Antibody recognition of an Hfq surface: lecture notes on a designed Fv

The surface covered in these notes belongs to the RNA-binding protein Hfq from Bacillus; the sequence shown may be only one domain of it. It has two main parts. One is a helix face that carries acidic, basic and greasy side chains close together. The other is the edge of a strand, with exposed backbone and basic residues nearby, ending in an aromatic residue. A good binder has to satisfy charge, grease and backbone at once.

Target sequence: MEETKLKVLQKERNRNRNRNRNTVSLQEKLLQEAMQEKKNVTLILLKGFHIKGTIQGYDLYSILIEAEGKQQLVYKHAISTIRF

The binder is an antibody Fv, a heavy variable domain paired with a light one. H: marks heavy-chain residues and L: light-chain residues, each numbered sequentially along its own chain; residues without a prefix belong to the target.

Starting binder: VH: QVQLLESGGKLVKPGGSLRLSCAASGFTFNDYSMIWIRQAPGKGLEWISYINSDGNRKIYADSLMGRFTISRDNAKNSLYLQMNSLRTEDTAVYYCARRLFAFDLDTGRLILDFHWGQGTLVTVSS VL: DIVMTQSPLSLPVTPGEPASISCRSSQSLLRPIGLNYLEWYLQKPGQSPQLLIYLASNRASGVPDRFSGSGSGTDFTLKISRVEAEDAGVYYCMQSRQFPYTFGGGTKVEIK

Predicted complex (target, then binder):
């Protein structure tokens, strides 16, 4: 399997592009909990597109989400809102 | 603009059955989990049931003893509560509600919202 | 089920005075990730409940800063620094740590 999006995730090593340390910490806590509980979440993209699924992983730059057996890597800069 | 309108509340004798409806508008109903909450006259609030957005996960308060069934029809933007074997202690105003729990990545803020309908009164009396 | 206990049941307050409402849970509302799943609601006369505080201490959008929440684990407090007439109503705490979500019995705040 070729995961071009995973390679893009790994290239985004500049994890120091913080917006607010407290808000990043809260975001990460919520993502961790949703992943642990296998919650279906909705990612609302800046273009208004919705992706529903379960969170399989995340880092500073991106979220790996699975829906209907397919995984998608979504950059956080393309996401407006996460609904838990 | 988000609107939830409950209907179907009326007087029913103990042991009877009743179906409540909640009509939703002003949002994409299919994307949201929905909740029923009740409030007995002069009493506090009681969460009674939850249904997820596609209707395949349903949770009930233990106090219902399996007598109520939550359902939804996403094509009709409608939420339902089927109530069977009604008891006098089921007398209450029944609210449907939509809960939003979201994180806004642009502002770094948590969004929590809890929209309630106006309620429909169910009276269970001999 | 997690039992939520509020005190006092009734709280008459003179306008401009502080008010404090206690909420206790039968189990810890702190999840392993360090968040307390406790919310405060106000039900004004003739209205549906409105959210004031979430995750124990965060004010909901549009809620005046005279409202503050504190506490962790099993003991939580809602404070109003200077009560105003529009603050009258019944206040409820609710836990959202686990299903079924459960409410406290309510605290009726009356303006003298």
């Amino acid at each position: 399997m070729e995961e071009t999006k995973l390679k893009v995730l790994q290239k985004e090593r500049n994890r120091n592009r913080n917006r607010n340390r407290n808000t990043v910490s809260l975001q990460e806590k919520l993502l961790q909990e949703a992943m642990q509980e296998k919650k279906n979440v909705t990612l609302i993209l800046l273009k208004g597109f919705h992706i529903k699924g379960t969170i399989q992983g995340y880092d500073l730059y991106s979220i790996l989400i699975e829906a209907e057996g397919k995984q998608q890597l979504v950059y956080k800069h393309a996401i407006s809102t996460i609904r838990f | 603009q988000v609107q939830l309108l409950e209907s179907g509340g009326k007087l029913v004798k103990p042991g009877g059955s009743l179906r409540l409806s909640c009509a939703a508008s002003g949002f994409t109903f299919n994307d949201y989990s929905m909740i029923w909450i009740r409030q007995a006259p002069g009493k506090g609030l009681e969460w009674i049931s939850y249904i997820n957005s596609d209707g395949n996960r349903k949770i009930y308060a233990d106090s219902l003893m399996g007598r109520f069934t939550i359902s939804r029809d996403n094509a009709k933007n409608s939420l339902y509560l089927q109530m069977n074997s009604l008891r006098t202690e089921d007398t209450a105003v029944y609210y449907c509600a939509r809960r939003l729990f979201a994180f806004d990545l642009d502002t770094g803020r948590l969004i929590l919202d809890f929209h309630w309908g106006q309620g429909t009164l169910v009276t269970v009396s001999s | 089920d997690i039992v939520m206990t509020q005190s006092p049941l009734s709280l008459p307050v003179t306008p401009g005075e502080p008010a404090s409402i206690s909420c206790r849970s039968s189990q810890s509302l702190l999840r392993p990730i360090g968040l307390n799943y406790l919310e405060w609601y106000l039900q004004k006369p003739g209205q549906s409940p409105q959210l004031l505080i979430y995750l124990a201490s965060n004010r909901a959008s549009g809620v005046p800063d005279r409202f503050s929440g504190s506490g962790s684990g099993t003991d939580f407090t809602l404070k109003i620094s200077r009560v105003e007439a529009e603050d009258a109503g019944v206040y409820y705490c609710m836990q959202s740590r686990q299903f079924p979500y459960t409410f406290g019995g309510g605290t009726k705040v009356e303006i003298k």

All structures and binding effects described here were computed, and only experiments could confirm them.

In the starting model, the heavy chain's third loop (CDR-H3) lay along the strand edge. H:F101, H:F103 and H:L105 each paired backbone to backbone with the target, at F84, I82 and S80. The side chain of H:F101 packed against L30 and F84, that of H:F103 against L26 and Q27, and that of H:L105 against a patch running from K76 to I82. The first light-chain loop (CDR-L1) sat on the helix, around K29, E33 and E37. The first two heavy-chain loops reached H50, K52 and R83. Each round below introduced one or two mutations into the parent, meaning the best design so far.

1. The first round made the mutation L:Y37L, in CDR-L1. In the parent, the tyrosine hydrogen-bonded to E33 and packed against it. The mutation was predicted to destabilize the complex, so the starting design remained the parent. L:L37 had no steady contact with the target in the model. The likely reason is polarity: leucine cannot hydrogen-bond through its side chain, so E33 lost a partner.

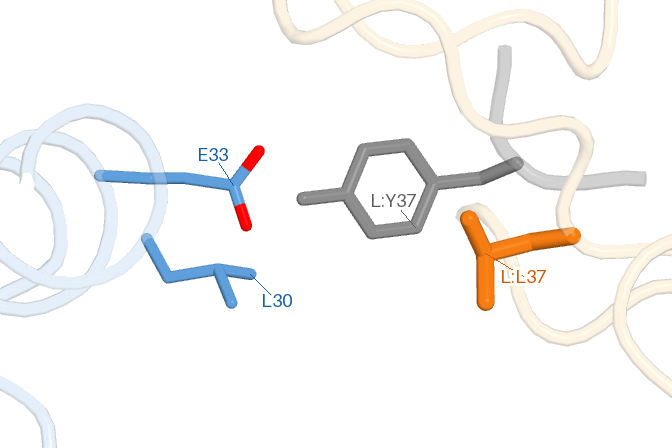
Close-up of L:Y37L with target residues L30 and E33; the old side chain is gray, the new one orange and the target's residues blue. Only one of the repeated predictions is pictured each time, with dashes for its possible hydrogen bonds; the text follows the consensus of the predictions, so the two can differ.

2. Two mutations were made together, H:Y32E in CDR-H1 and L:I33R in CDR-L1. H:Y32 had hydrogen-bonded to R83 and packed on it, while L:I33 had packed against K29, Q32 and E33. The pair was predicted to destabilize the complex, and the parent was kept. H:E32 formed a salt bridge with R83, and L:R33 hydrogen-bonded to Q32 but no longer packed on K29. One possible reason is that L:I33R placed a positive charge in a neighborhood that already held K29, though this round cannot separate the two mutations.

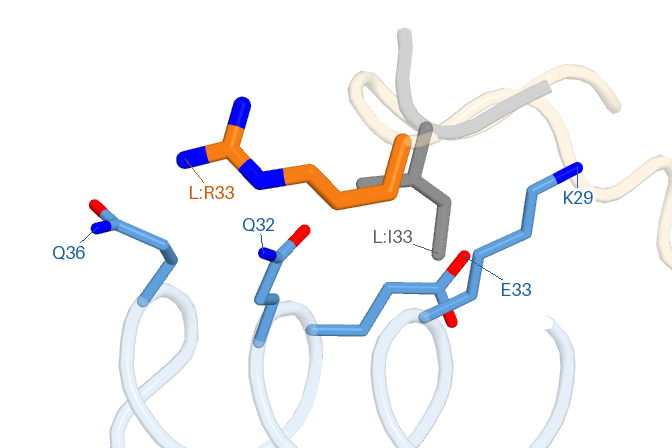
Close-up of L:I33R with target residues K29, Q32, E33 and Q36.

3. H:D31F changed a CDR-H1 aspartate that had hydrogen-bonded to H50 and formed a salt bridge with K52. This mutation, too, was predicted to destabilize the complex, leaving the parent in place. The phenylalanine packed on H50, and its backbone hydrogen-bonded to R83. Those contacts probably did not make up for the lost negative charge, which had suited a basic part of the target.

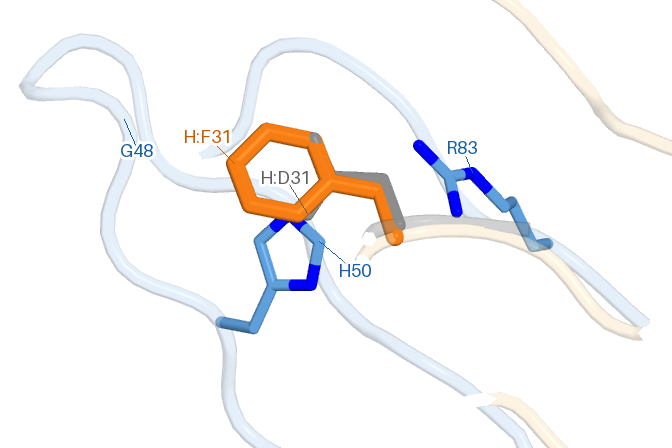
Close-up of H:D31F with target residues G48, H50 and R83, the old binder laid onto the new pose.

4. H:S53T was a small change in CDR-H2, adding one methyl group while keeping the hydroxyl. The serine had hydrogen-bonded to K52. The complex was predicted to be about as stable as before, and the parent did not change. H:T53 made only marginal contact with K52 in the model, so this hydrogen bond may have contributed little.

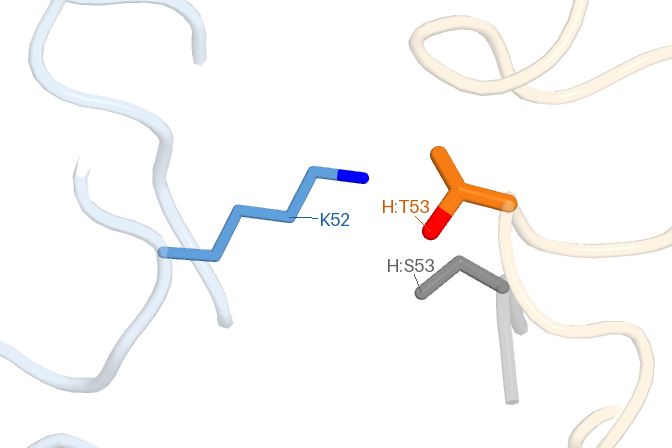
Close-up of H:S53T with target residue K52.

5. L:R31K exchanged one positively charged residue for another in CDR-L1. The arginine had formed salt bridges with both E33 and E37 on the helix. The mutation was predicted to stabilize the complex, and the design carrying L:K31 became the new parent. The lysine kept both salt bridges, although it also sat near the like charge of K39. These contacts show why lysine is acceptable here, but not why it should be better than arginine.

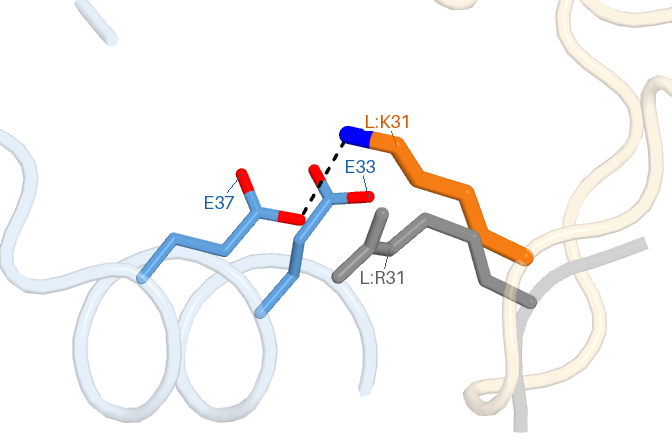
Close-up of L:R31K with target residues E33 and E37.

6. H:D31Y returned to the CDR-H1 aspartate, this time with an aromatic residue that carries a hydroxyl. In this round's model of the parent, H:D31 formed a salt bridge with R83. The mutation was predicted to destabilize the complex, so the parent stayed as it was. The tyrosine packed on H50, much as phenylalanine had. The same inference fits both: an uncharged aromatic ring does not replace an acidic group among basic residues.

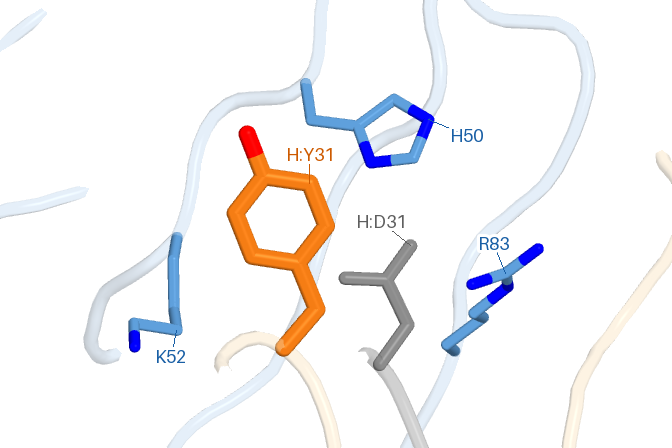
Close-up of H:D31Y with target residues H50, K52 and R83.

7. H:A102L enlarged a small CDR-H3 residue that had packed on R83, between the two phenylalanines H:F101 and H:F103. It was predicted to destabilize the complex, and the parent was retained. The leucine touched T81 as well as R83, but H:F101 lost its packing on both L30 and F84. A likely reason is size: the bulkier side chain may have disturbed its neighbors in the loop.

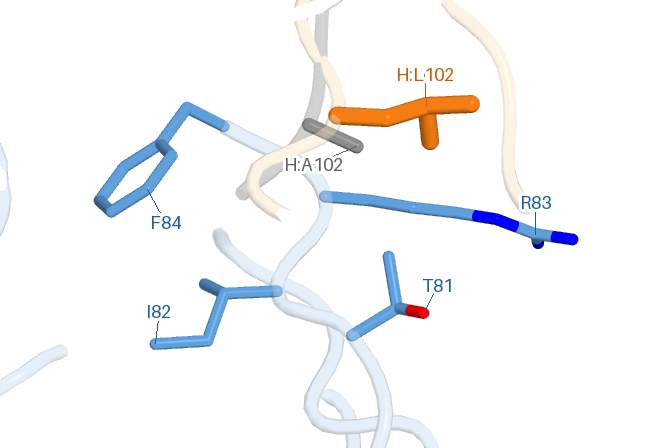
Close-up of H:A102L with target residues T81, I82, R83 and F84.

8. The next pair was H:T107I, in CDR-H3, and L:K31E, in CDR-L1. H:T107 had made only slight contact with N18, whereas L:K31 held salt bridges with E33 and E37. Together the mutations were predicted to destabilize the complex strongly, and the parent was not replaced. The model could not place the variant reliably, so there are no new contacts to interpret. L:K31E is the more likely cause, since it would set a negative charge against two glutamates, but the mutations were not tested apart.

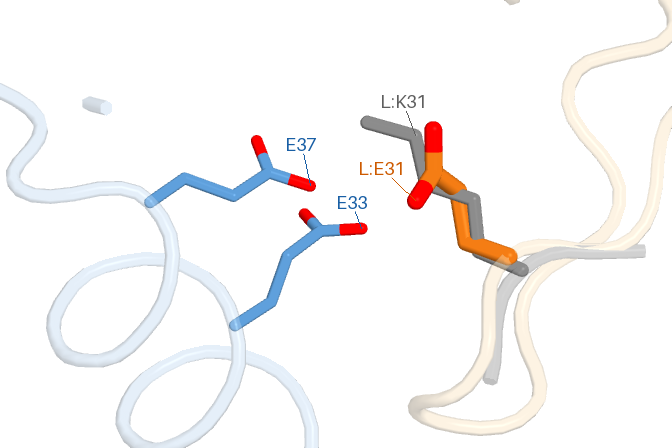
Close-up of L:K31E with target residues E33 and E37, the variant laid onto the earlier design's pose.

9. L:I33L and L:Y37A were made together in CDR-L1. The isoleucine had packed against K29, Q32 and E33; the tyrosine had hydrogen-bonded to E33 and packed on it. The pair was predicted to destabilize the complex by a wide margin, and the parent was kept. L:L33 preserved all three of the isoleucine's contacts, while L:A37 had no steady contact with the target. The salt bridges from L:K31 to E37 and from H:D31 to R83 also disappeared. Losing the tyrosine is the likelier cause, in line with the result for L:Y37L, though the pair leaves some doubt.

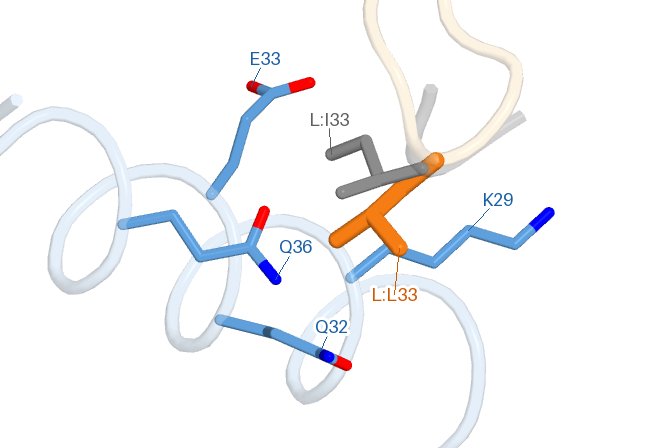
Close-up of L:I33L with target residues K29, Q32, E33 and Q36.

10. H:L105I and H:G108Q both fell in CDR-H3. H:L105 had packed against K76, I79, S80, T81 and I82, and H:G108 had come only loosely near N18 and T23. The combination was predicted to stabilize the complex, and the design with both mutations became the parent. H:I105 kept its backbone pairing with S80 but no longer packed on K76 or T81, while H:Q108 hydrogen-bonded to Q27. That new polar contact may explain the gain, but neither mutation was tested alone.

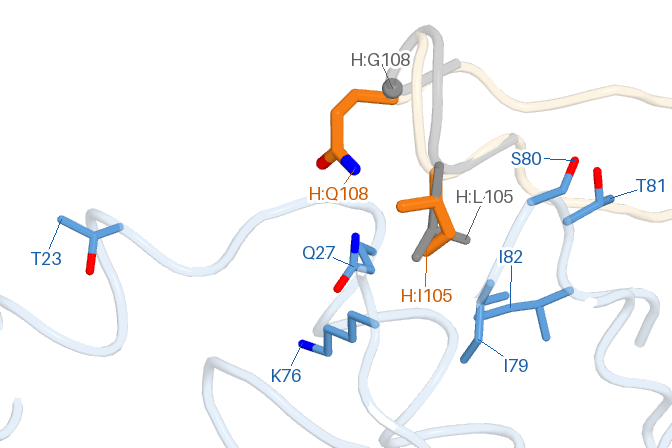
Close-up of H:L105I and H:G108Q with target residues T23, Q27, K76, I79, S80, T81 and I82.

11. H:A102H and H:L110M again changed CDR-H3. The alanine had packed on R83, and H:L110 had made slight contact with L26 and L30. This pair was predicted to destabilize the complex greatly, so the parent held. H:H102 packed on T81 and R83, and H:M110 packed on L30, but H:F101 lost its packing on L30 and F84, as it had with H:A102L. Excess size at position 102 is again a plausible reason, although the part played by H:L110M is unknown.

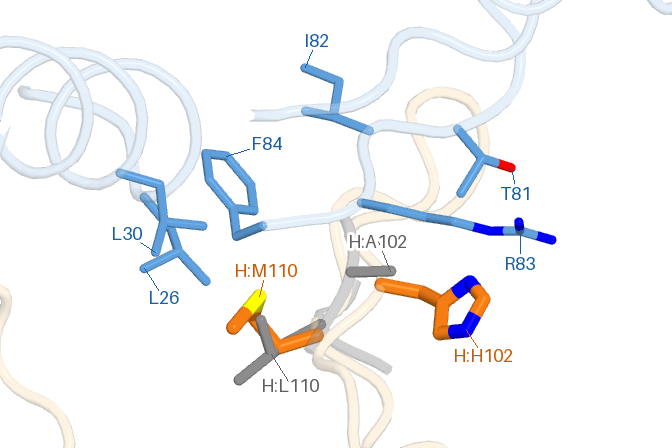
Close-up of H:A102H and H:L110M with target residues L26, L30, T81, I82, R83 and F84.

12. H:I105T replaced a greasy side chain with a more polar one of similar shape. The isoleucine had packed on I79, S80 and I82, with its backbone paired to S80. The mutation was predicted to destabilize the complex, and the parent was unchanged. The threonine kept those contacts, and its side chain also hydrogen-bonded to the backbone of I79 and S80. More hydrogen bonds did not mean a better prediction; the likely reason is that this partly greasy patch favors a fully greasy side chain.

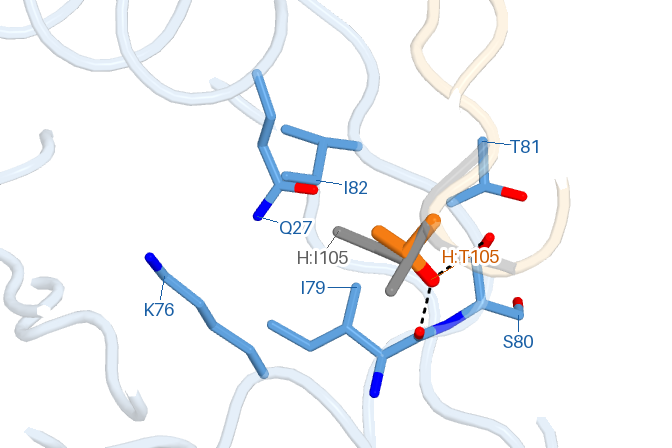
Close-up of H:I105T with target residues Q27, K76, I79, S80, T81 and I82.

13. H:F101L and H:D104I were paired in CDR-H3. The phenylalanine had packed on L30 and F84 and paired its backbone with F84; H:D104 had only brushed S80. The predicted stability of the complex was essentially unchanged, and the parent remained. H:L101 kept the backbone pairing but lost the side-chain packing, while H:I104 packed on T81 and H:L110 on L30. These greasy contacts may have offset the loss, so the result does not show that H:F101 is dispensable.

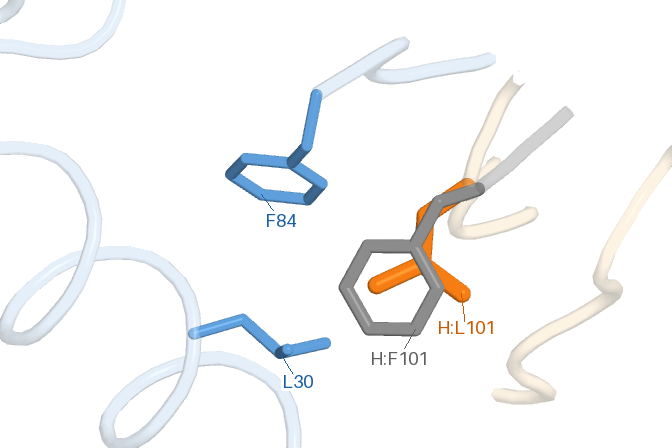
Close-up of H:F101L with target residues L30 and F84.

14. H:D31N, in CDR-H1, was combined with H:F101P, in CDR-H3. The aspartate had hydrogen-bonded to H50 and formed salt bridges with K52 and R83; the phenylalanine had packed on L30 and F84 and paired its backbone with F84. The two mutations were predicted to destabilize the complex severely, and the parent was kept. No reliable placement on the target emerged. Proline lacks the backbone N–H of other residues and may have upset the loop, but the loss of charge at H:D31 could also have contributed.

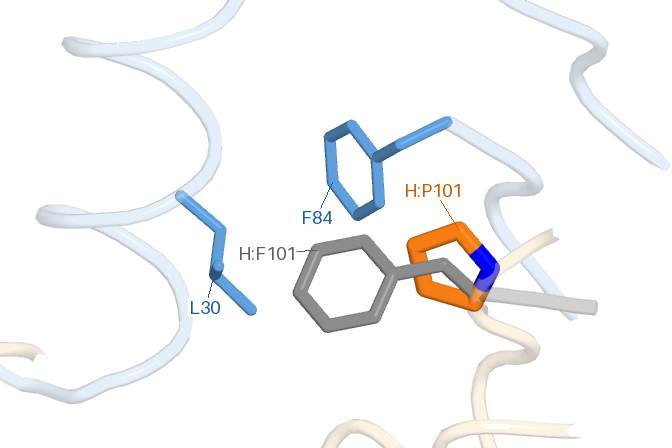
Close-up of H:F101P with target residues L30 and F84, the variant laid onto the earlier design's pose.

15. H:A102G and H:F103H changed neighboring CDR-H3 residues. H:A102 had packed on R83, while H:F103 had packed on L26, Q27 and L30 and paired its backbone with I82. The outcome was a large predicted destabilization of the complex, so the parent stood. The binder's position could not be modelled with confidence. Histidine is more polar than phenylalanine and probably suits the greasy leucines less well, but the glycine may share the blame.

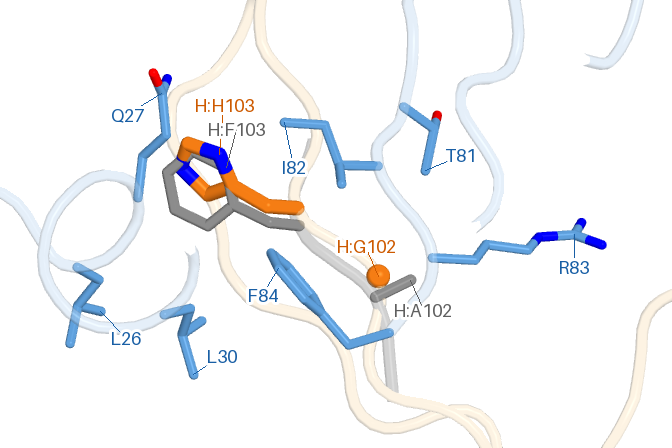
Close-up of H:F103H and H:A102G with target residues L26, Q27, L30, T81, I82, R83 and F84.

16. H:F103M tested a greasy but non-aromatic side chain at the same position, where the phenylalanine had packed on L26, Q27 and L30. By itself, the mutation was predicted to destabilize the complex, and the parent was retained. The methionine kept the backbone pairing with I82 and packed on Q27 and F84, but not on the two leucines. The likely reason is that it lacks the broad aromatic surface of phenylalanine.

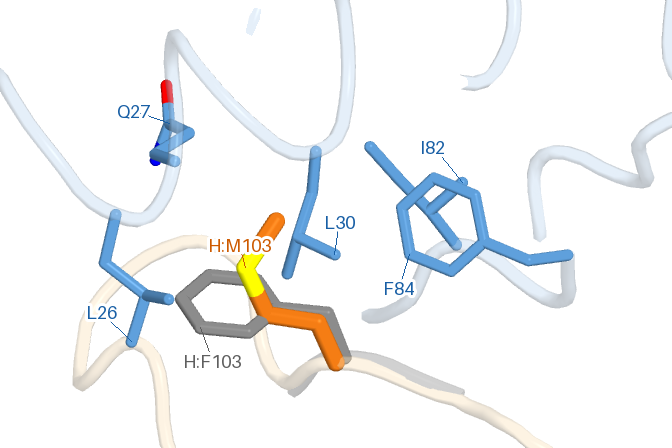
Close-up of H:F103M with target residues L26, Q27, L30, I82 and F84.

17. H:Y32D put an acidic residue in CDR-H1 where the tyrosine had hydrogen-bonded to R83 and packed on it. The complex was predicted to be neither clearly stabilized nor destabilized, and the parent did not change. H:D32 formed a salt bridge with R83, while the one from H:D31 to R83 was lost. One attraction probably took the place of another.

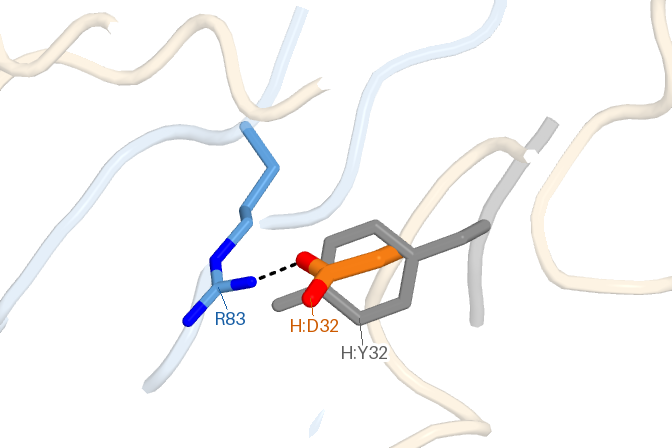
Close-up of H:Y32D with target residue R83.

18. H:I105L and L:I33M were introduced together. H:I105 had packed on I79, S80 and I82; L:I33 had packed on K29, Q32 and E33. The pair was predicted to stabilize the complex, and the resulting design became the parent. H:L105 regained packing on K76 and T81, and L:M33 kept all of the isoleucine's contacts. The wider greasy contact of leucine may have helped, but the two mutations cannot be credited separately.

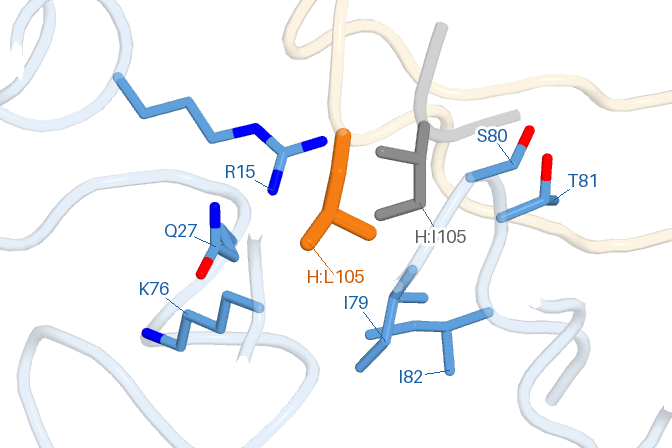
Close-up of H:I105L with target residues R15, Q27, K76, I79, S80, T81 and I82.

That last parent was the best design overall. It differs from the start by L:R31K, L:I33M and H:G108Q, with H:105 back to its original leucine, and was predicted to be far more stable in complex with the target than the starting design.

Final binder: VH: QVQLLESGGKLVKPGGSLRLSCAASGFTFNDYSMIWIRQAPGKGLEWISYINSDGNRKIYADSLMGRFTISRDNAKNSLYLQMNSLRTEDTAVYYCARRLFAFDLDTQRLILDFHWGQGTLVTVSS VL: DIVMTQSPLSLPVTPGEPASISCRSSQSLLKPMGLNYLEWYLQKPGQSPQLLIYLASNRASGVPDRFSGSGSGTDFTLKISRVEAEDAGVYYCMQSRQFPYTFGGGTKVEIK

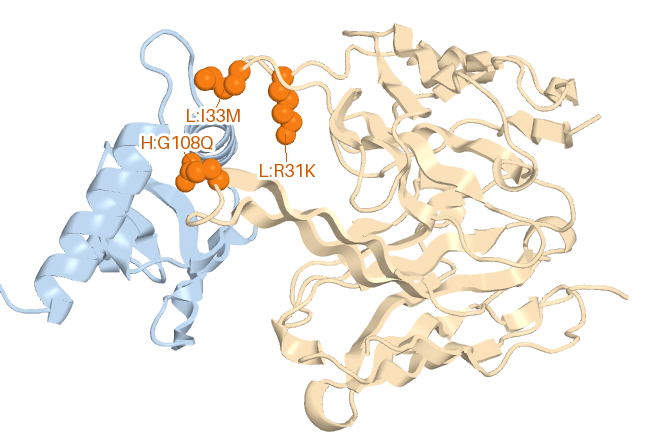
The whole final complex, with the target pale blue, the binder pale orange and the side chains that differ from the start shown as orange spheres.

What does this target want from a binder? On the strand edge, the predictions favor phenylalanine at H:103, where methionine alone was worse. They favor a fully greasy residue at H:105, where threonine was worse; the choice between leucine and isoleucine was never isolated. H:102 is best left as alanine: leucine alone was worse, and histidine and glycine each appeared in poor pairs. At H:101, proline is a risk, though it was tested only in a pair, and leucine's neutral result came with a second mutation. Glutamine at H:108 is promising for its hydrogen bond to Q27, but it was not tested alone.

On the helix, L:31 calls for a positive charge facing E33 and E37, with lysine predicted to be better than arginine; a negative charge there is best avoided. L:37 favors tyrosine, which can both pack on E33 and hydrogen-bond to it. L:33 appears to suit a greasy side chain, with methionine present in the best design, but every test there was paired.

Near H50, K52 and R83, aspartate at H:31 was favored over phenylalanine and tyrosine. The reason is less settled, because the final model shows no notable contact from that aspartate. H:32 accepted either tyrosine or aspartate, and H:53 either serine or threonine, so these positions offer more freedom. The broader lesson is to match charge on the helix, keep greasy side chains along the strand edge, and avoid crowding the loop that joins them.